The target is a bacteriocin from Enterococcus. Its binding site is a face of beta strands and adjoining loops, rich in aromatic side chains and bordered by charged ones.

Target sequence: MVQAEVHADTVTDSKNEIRITEQMPRSGGVILDDSGKVIGTTDPSLITDVPLESRGSVHIHRGHWTYGTHSWPVMPIGQKRAWSNFNHYDKFHYATAVVGGRRYTAYADRNMYAYATVVGDSKHTGLAYYGWW

Starting minibinder, 79 residues: DVNPPLPSSLATEAARRLFARGMNALHEAGKVEGDLPKLPPVRIIRRTKDRLAMEVRAQGRTFIFESRNGRLSIRERRN

The binder's first helix lies across target F92, Y104 to Y107, and D109, while its loops reach target R26, R103 and W133. All structures and binding outcomes here come from computation, and none has been measured.

What happens when the starting design takes H27I, in the first helix? The modelled interface improves. Histidine rests against target Y104 and T105 and hydrogen-bonds to the T105 backbone; isoleucine keeps the packing without the bond. The pose shifts, bringing binder R16 near target R110 and letting the binder's G34 backbone bond to T105. A branched hydrocarbon may simply suit this patch better. This variant becomes the current lead.

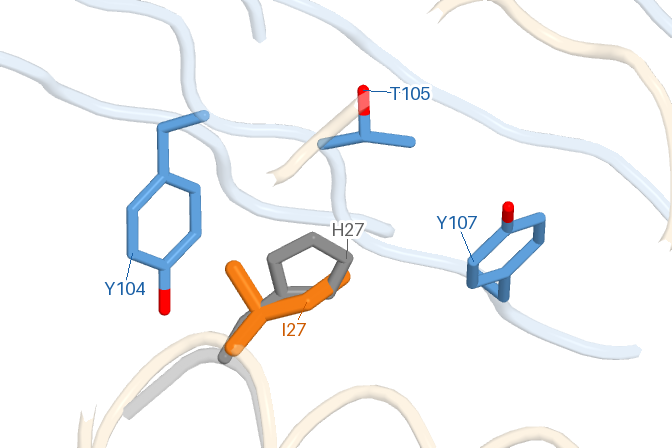
H27I beside target Y104, T105 and Y107, with the old binder laid onto the new pose; the old side chain is gray, the new one orange and the target residues blue. Dashes in these pictures mark polar contacts in a single prediction; the description keeps to bonds found in a majority of the models.

How does the current lead respond to R16N in the helix together with G34I in a loop? Predicted affinity falls sharply, and the binder cannot be placed reliably. Arginine lies against target F92 and forms a salt bridge with D109, which neutral asparagine cannot reproduce. Isoleucine may also restrict the loop where glycine bonds to target T105. Either replacement could be responsible.

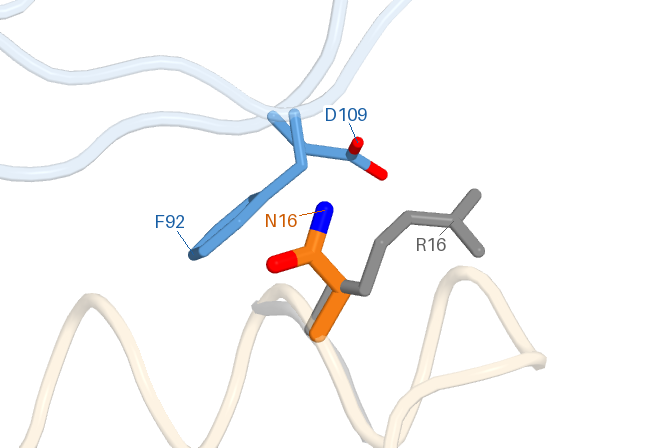
R16N, laid onto the earlier design's pose, with target F92 and D109.

What does N3I do near the binder's N terminus? The prediction is essentially unchanged. Asparagine only grazes target R26, W132 and W133, whereas isoleucine settles against M24, R26 and W133. The added packing brings no evident benefit, so the current lead keeps N3.

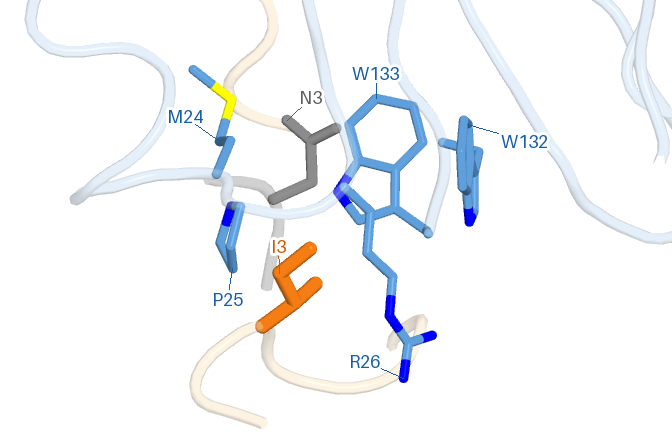
N3I near target M24, P25, R26, W132 and W133, with the old binder laid onto the new pose.

How do the neighboring helix replacements R16S and R17N fare? The variant underperforms badly in silico, with no dependable pose. Serine is too short and lacks the charge to mimic R16 at target F92 and D109. Binder R17 only brushes target D109 and M112, making position 16 the likelier cause, though the two are not separated.

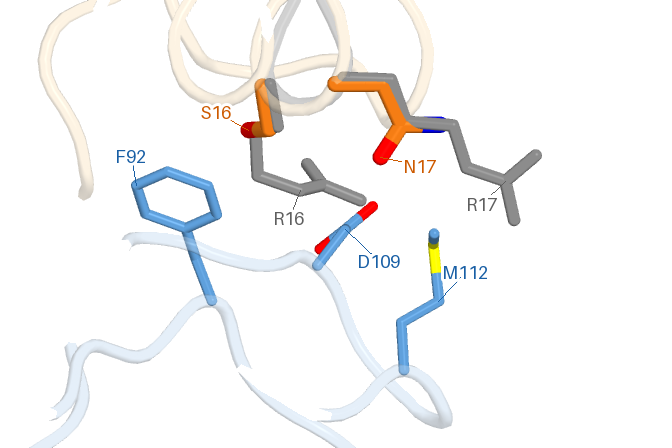
R16S and R17N on the earlier design's pose, with target F92, D109 and M112.

What follows from pairing F19L in the helix with D35F in the loop? Predicted affinity falls. Binder F19 contacts both F92 and Y107 of the target, but leucine reaches only F92. The new phenylalanine skims target R103 and T105, where aspartate has no lasting contact, which is probably too little to offset the lost aromatic packing.

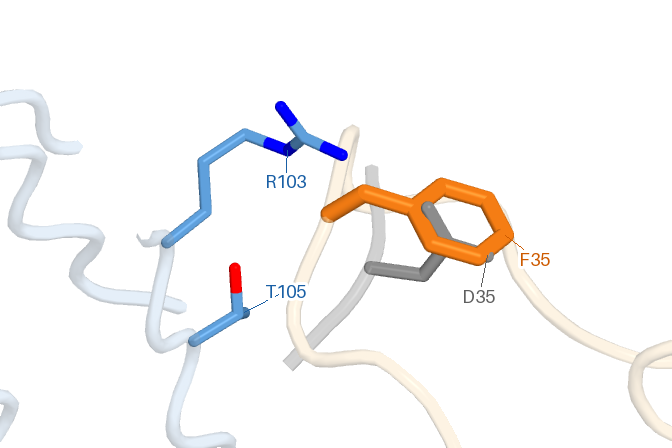
D35F with target R103 and T105.

What is the effect of R16L alone? The modelled interface deteriorates severely, and no trustworthy pose emerges. Leucine offers hydrocarbon that might meet target F92, but it cannot form the salt bridge to D109. This replacement isolates position 16 and suggests that arginine's charge, its reach or both are important.

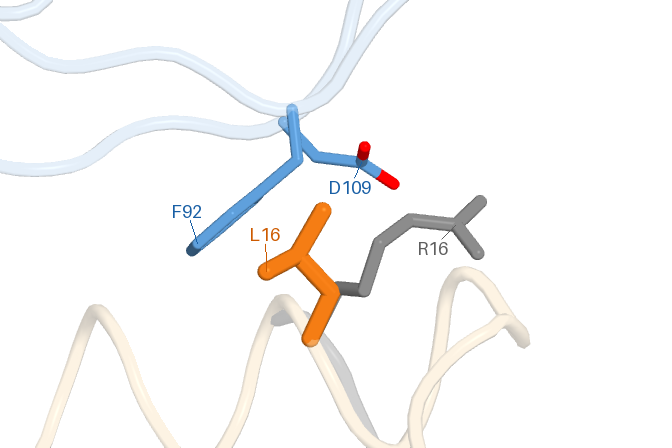
R16L on the earlier design's pose, with target F92 and D109.

Where does I27K leave the design? It comes out far behind in the prediction. Like isoleucine, lysine lies against target Y104 and T105. The binder's G34 backbone bond moves from target T105 to R103, and binder N3 gains a bond to the target's W132 backbone. These contacts do not explain so large a loss, though partly burying a positive charge near target R103 could be costly.

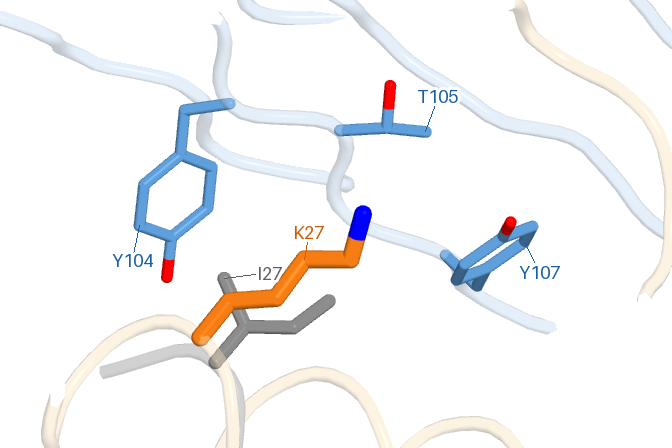
I27K with target Y104, T105 and Y107.

What does E13M, earlier in the helix, bring? Predicted affinity drops steeply, and the binder's placement becomes uncertain. Glutamate sits close to the like-charged target D109, so a neutral methionine might be expected to relieve repulsion. The contacts do not account for the result; glutamate may support the binder's own helix.

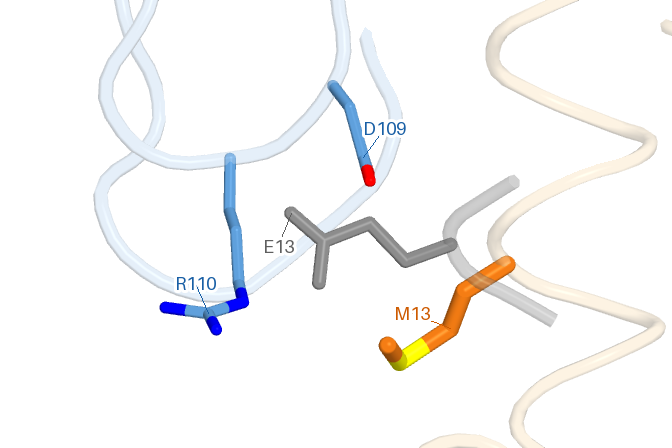
E13M on the earlier design's pose, with target D109 and R110.

How does a variant with D1A and R16Y compare? It trails far behind in the prediction and adopts a different pose. Binder D1 loses its salt bridge to target R26, with alanine meeting Y115 instead. Tyrosine lies on target Y107 and W133, rather than on arginine's partners F92 and D109. The new packing apparently cannot substitute for the charge pairs.

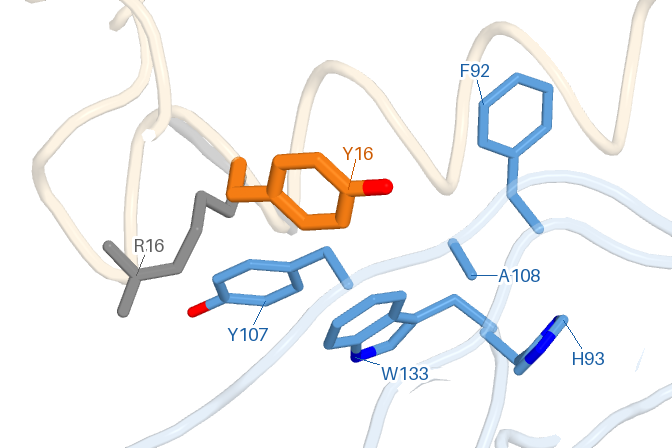
R16Y among target F92, H93, Y107, A108 and W133, with the old binder laid onto the new pose.

What comes of M23W with D35L? The modelled interface deteriorates greatly. Tryptophan keeps methionine's contact with target Y107 and bonds to the T105 backbone, while the backbone at binder position 35, previously unengaged, also bonds to T105. However, the pose shifts, binder A20 leaves target F92, and binder G34 switches from T105 to R103. The bulky ring may displace the helix, although its effect is not isolated.

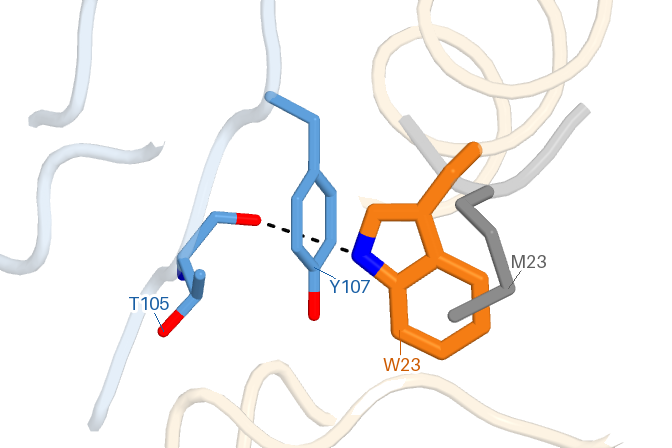
M23W with target T105 and Y107.

What if the helix carries both R16I and A20Y? This variant underperforms by a wide margin in silico and finds no convincing pose. Isoleucine cannot keep arginine's salt bridge to target D109. Binder A20 fits against target F92 and Y107, where a tyrosine could add crowding, but losing arginine might be enough by itself.

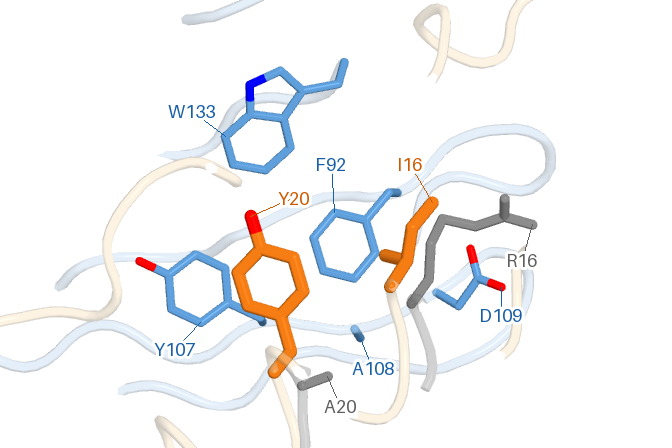
R16I and A20Y on the earlier design's pose, with target F92, Y107, A108, D109 and W133.

How do R16V and M23S perform together? Predicted affinity plunges, leaving no reliable arrangement to inspect. Valine lacks the length and charge that arginine brings to target F92 and D109, and serine offers little of the nonpolar surface that methionine lays on target Y107. Both losses plausibly contribute.

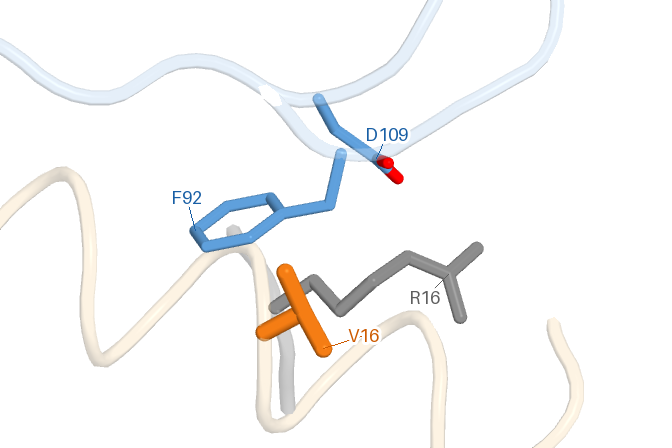
R16V on the earlier design's pose, with target F92 and D109.

What results from D1M plus F19V? The variant comes out far behind the current lead in the prediction. Methionine gives up the salt bridge to target R26 and finds no stable partner. Valine meets target I20 instead of phenylalanine's F92 and Y107. In the shifted pose, binder R17 gains target M112 but binder L6 loses F92. As with F19L, a smaller side chain may cover the aromatic patch poorly, though neither is tested alone.

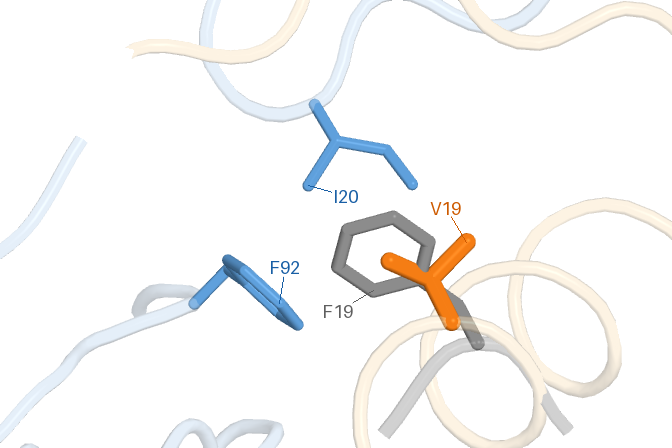
F19V with target I20 and F92, the old binder laid onto the new pose.

How does the design take D1Y and I27V? Predicted affinity falls, and the pose shifts. Tyrosine trades the salt bridge with target R26 for packing against Q23. Valine, one carbon smaller than isoleucine, retains target Y104 but no longer reaches T105. Either loss could explain the decline.

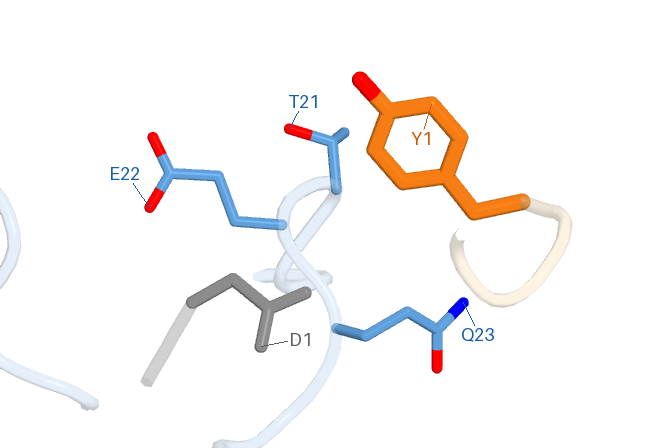
D1Y beside target T21, E22 and Q23, with the old binder laid onto the new pose.

What do I27Q and D35E produce? The variant underperforms in silico. Glutamine keeps the packing with target Y104 and T105 and, like the original histidine, bonds to the T105 backbone. Binder E35 gains a backbone bond to T105, and binder E28 engages Y104. Yet the shifted pose separates binder A20 from target F92 and breaks binder G34's bond to T105. Extra hydrogen bonds seem not to compensate for reseating the helix.

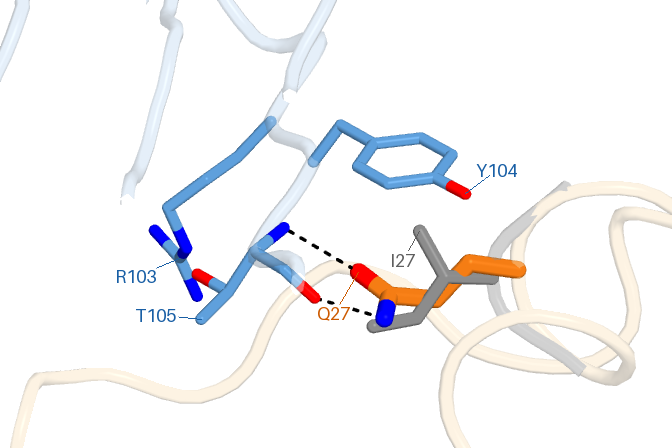
I27Q with target R103, Y104 and T105, the old binder laid onto the new pose.

What happens when R16Q and F19R move the arginine one turn along the helix? The modelled interface deteriorates drastically, in a different pose. Glutamine touches target Y107 instead of F92 and D109, while the new arginine holds no steady contact in place of phenylalanine's packing with F92 and Y107. Preserving net charge is evidently not enough.

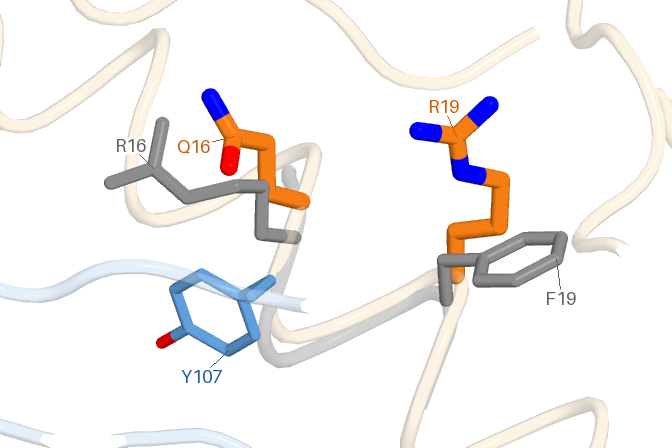
R16Q and F19R with target Y107, the old binder laid onto the new pose.

How do two loop prolines, N3P and L36P, affect the design? Predicted affinity rises. Binder P3 rests against target R26, which asparagine only grazes. Binder P36 nestles against target Y94, T105 and W133, where leucine has no consistent contact. Its neighbor P37 also gains W133, and the G34 backbone bond moves from target T105 to R103. Proline's restricted backbone may hold the loops in a suitable shape, though the credit cannot be divided. Both replacements join H27I in the current lead.

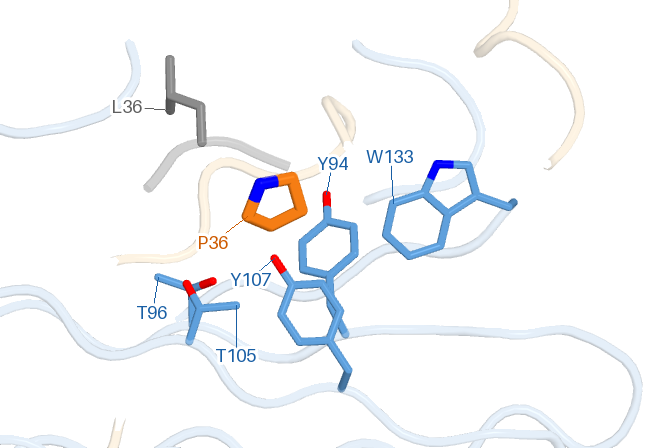
L36P among target Y94, T96, T105, Y107 and W133, with the old binder laid onto the new pose.

What do E28I in the helix and L39K in the loop do to this design? The variant underperforms heavily in silico. Isoleucine meets target Y104 more fully than glutamate does, but lysine only skims target W133, against which leucine fits. Binder P40 picks up W133, and binder G34 returns from target R103 to T105. Placing a charge where hydrocarbon covered the tryptophan is a plausible cause, though not an isolated one.

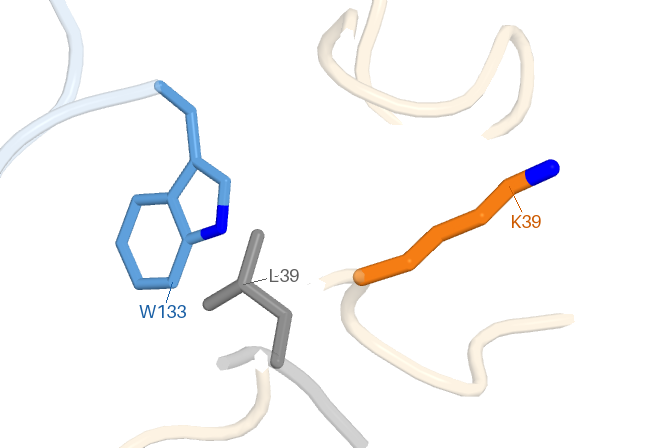
L39K with target W133, the old binder laid onto the new pose.

How does E13M fare alongside P36W? Predicted affinity falls a long way. Methionine makes only glancing contact with target D109 and R110. Tryptophan brushes target T105 and Y107, giving up proline's fit against Y94, T105 and W133. The pose shifts, and binder P3, G34 and P37 lose target R26, R103 and W133, respectively. Since E13M alone is very damaging in the earlier prediction, tryptophan's share is unclear.

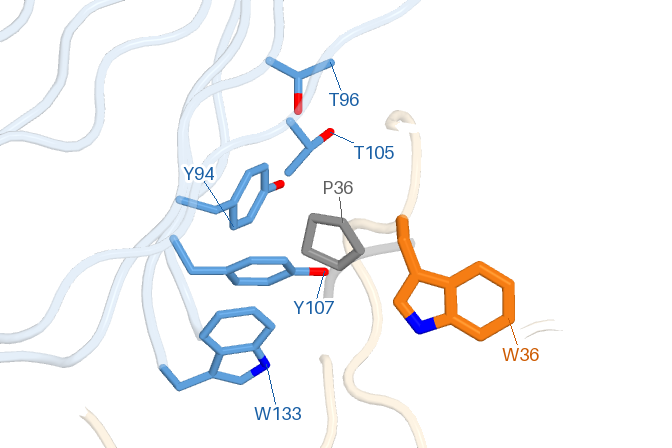
P36W with target Y94, T96, T105, Y107 and W133.

The best design overall carries N3P, H27I and L36P. It far outperforms the starting design in silico, and its interface is predicted with confidence.

Final sequence: DVPPPLPSSLATEAARRLFARGMNALIEAGKVEGDPPKLPPVRIIRRTKDRLAMEVRAQGRTFIFESRNGRLSIRERRN

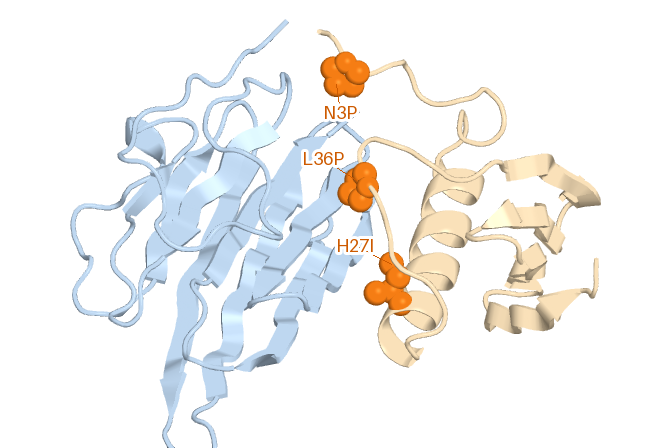
The whole final complex, with the target pale blue, the binder pale orange and the side chains from N3P, H27I and L36P as orange spheres.

The predictions favor a helix that combines a well-placed charge with close nonpolar packing. Binder R16 lies on target F92 and pairs with D109, and every variant lacking it falls far behind. Binder F19, A20 and M23 supply an aromatic ring, a small side chain and a flexible nonpolar one around target F92 and Y107, while binder N24 bonds to the Y107 backbone. At binder position 27, isoleucine is preferred to histidine and strongly preferred to lysine against target Y104 and T105.

In the loops, the predictions favor prolines at binder positions 3 and 36 as a pair, with L6, P36, P37 and L39 gathered around target W133. Binder E33 and D35 form salt bridges with target R103, which also bonds to the binder's G34 backbone.

The computed results argue against replacing binder R16, or exchanging E13 for methionine despite its apparent charge conflict. More tentatively, because the evidence comes from paired replacements, they discourage shrinking F19, enlarging A20 or M23, removing D1 and putting a charge at position 39. Added contacts tend not to help in these models when the helix loses its seat on the target's aromatic patch.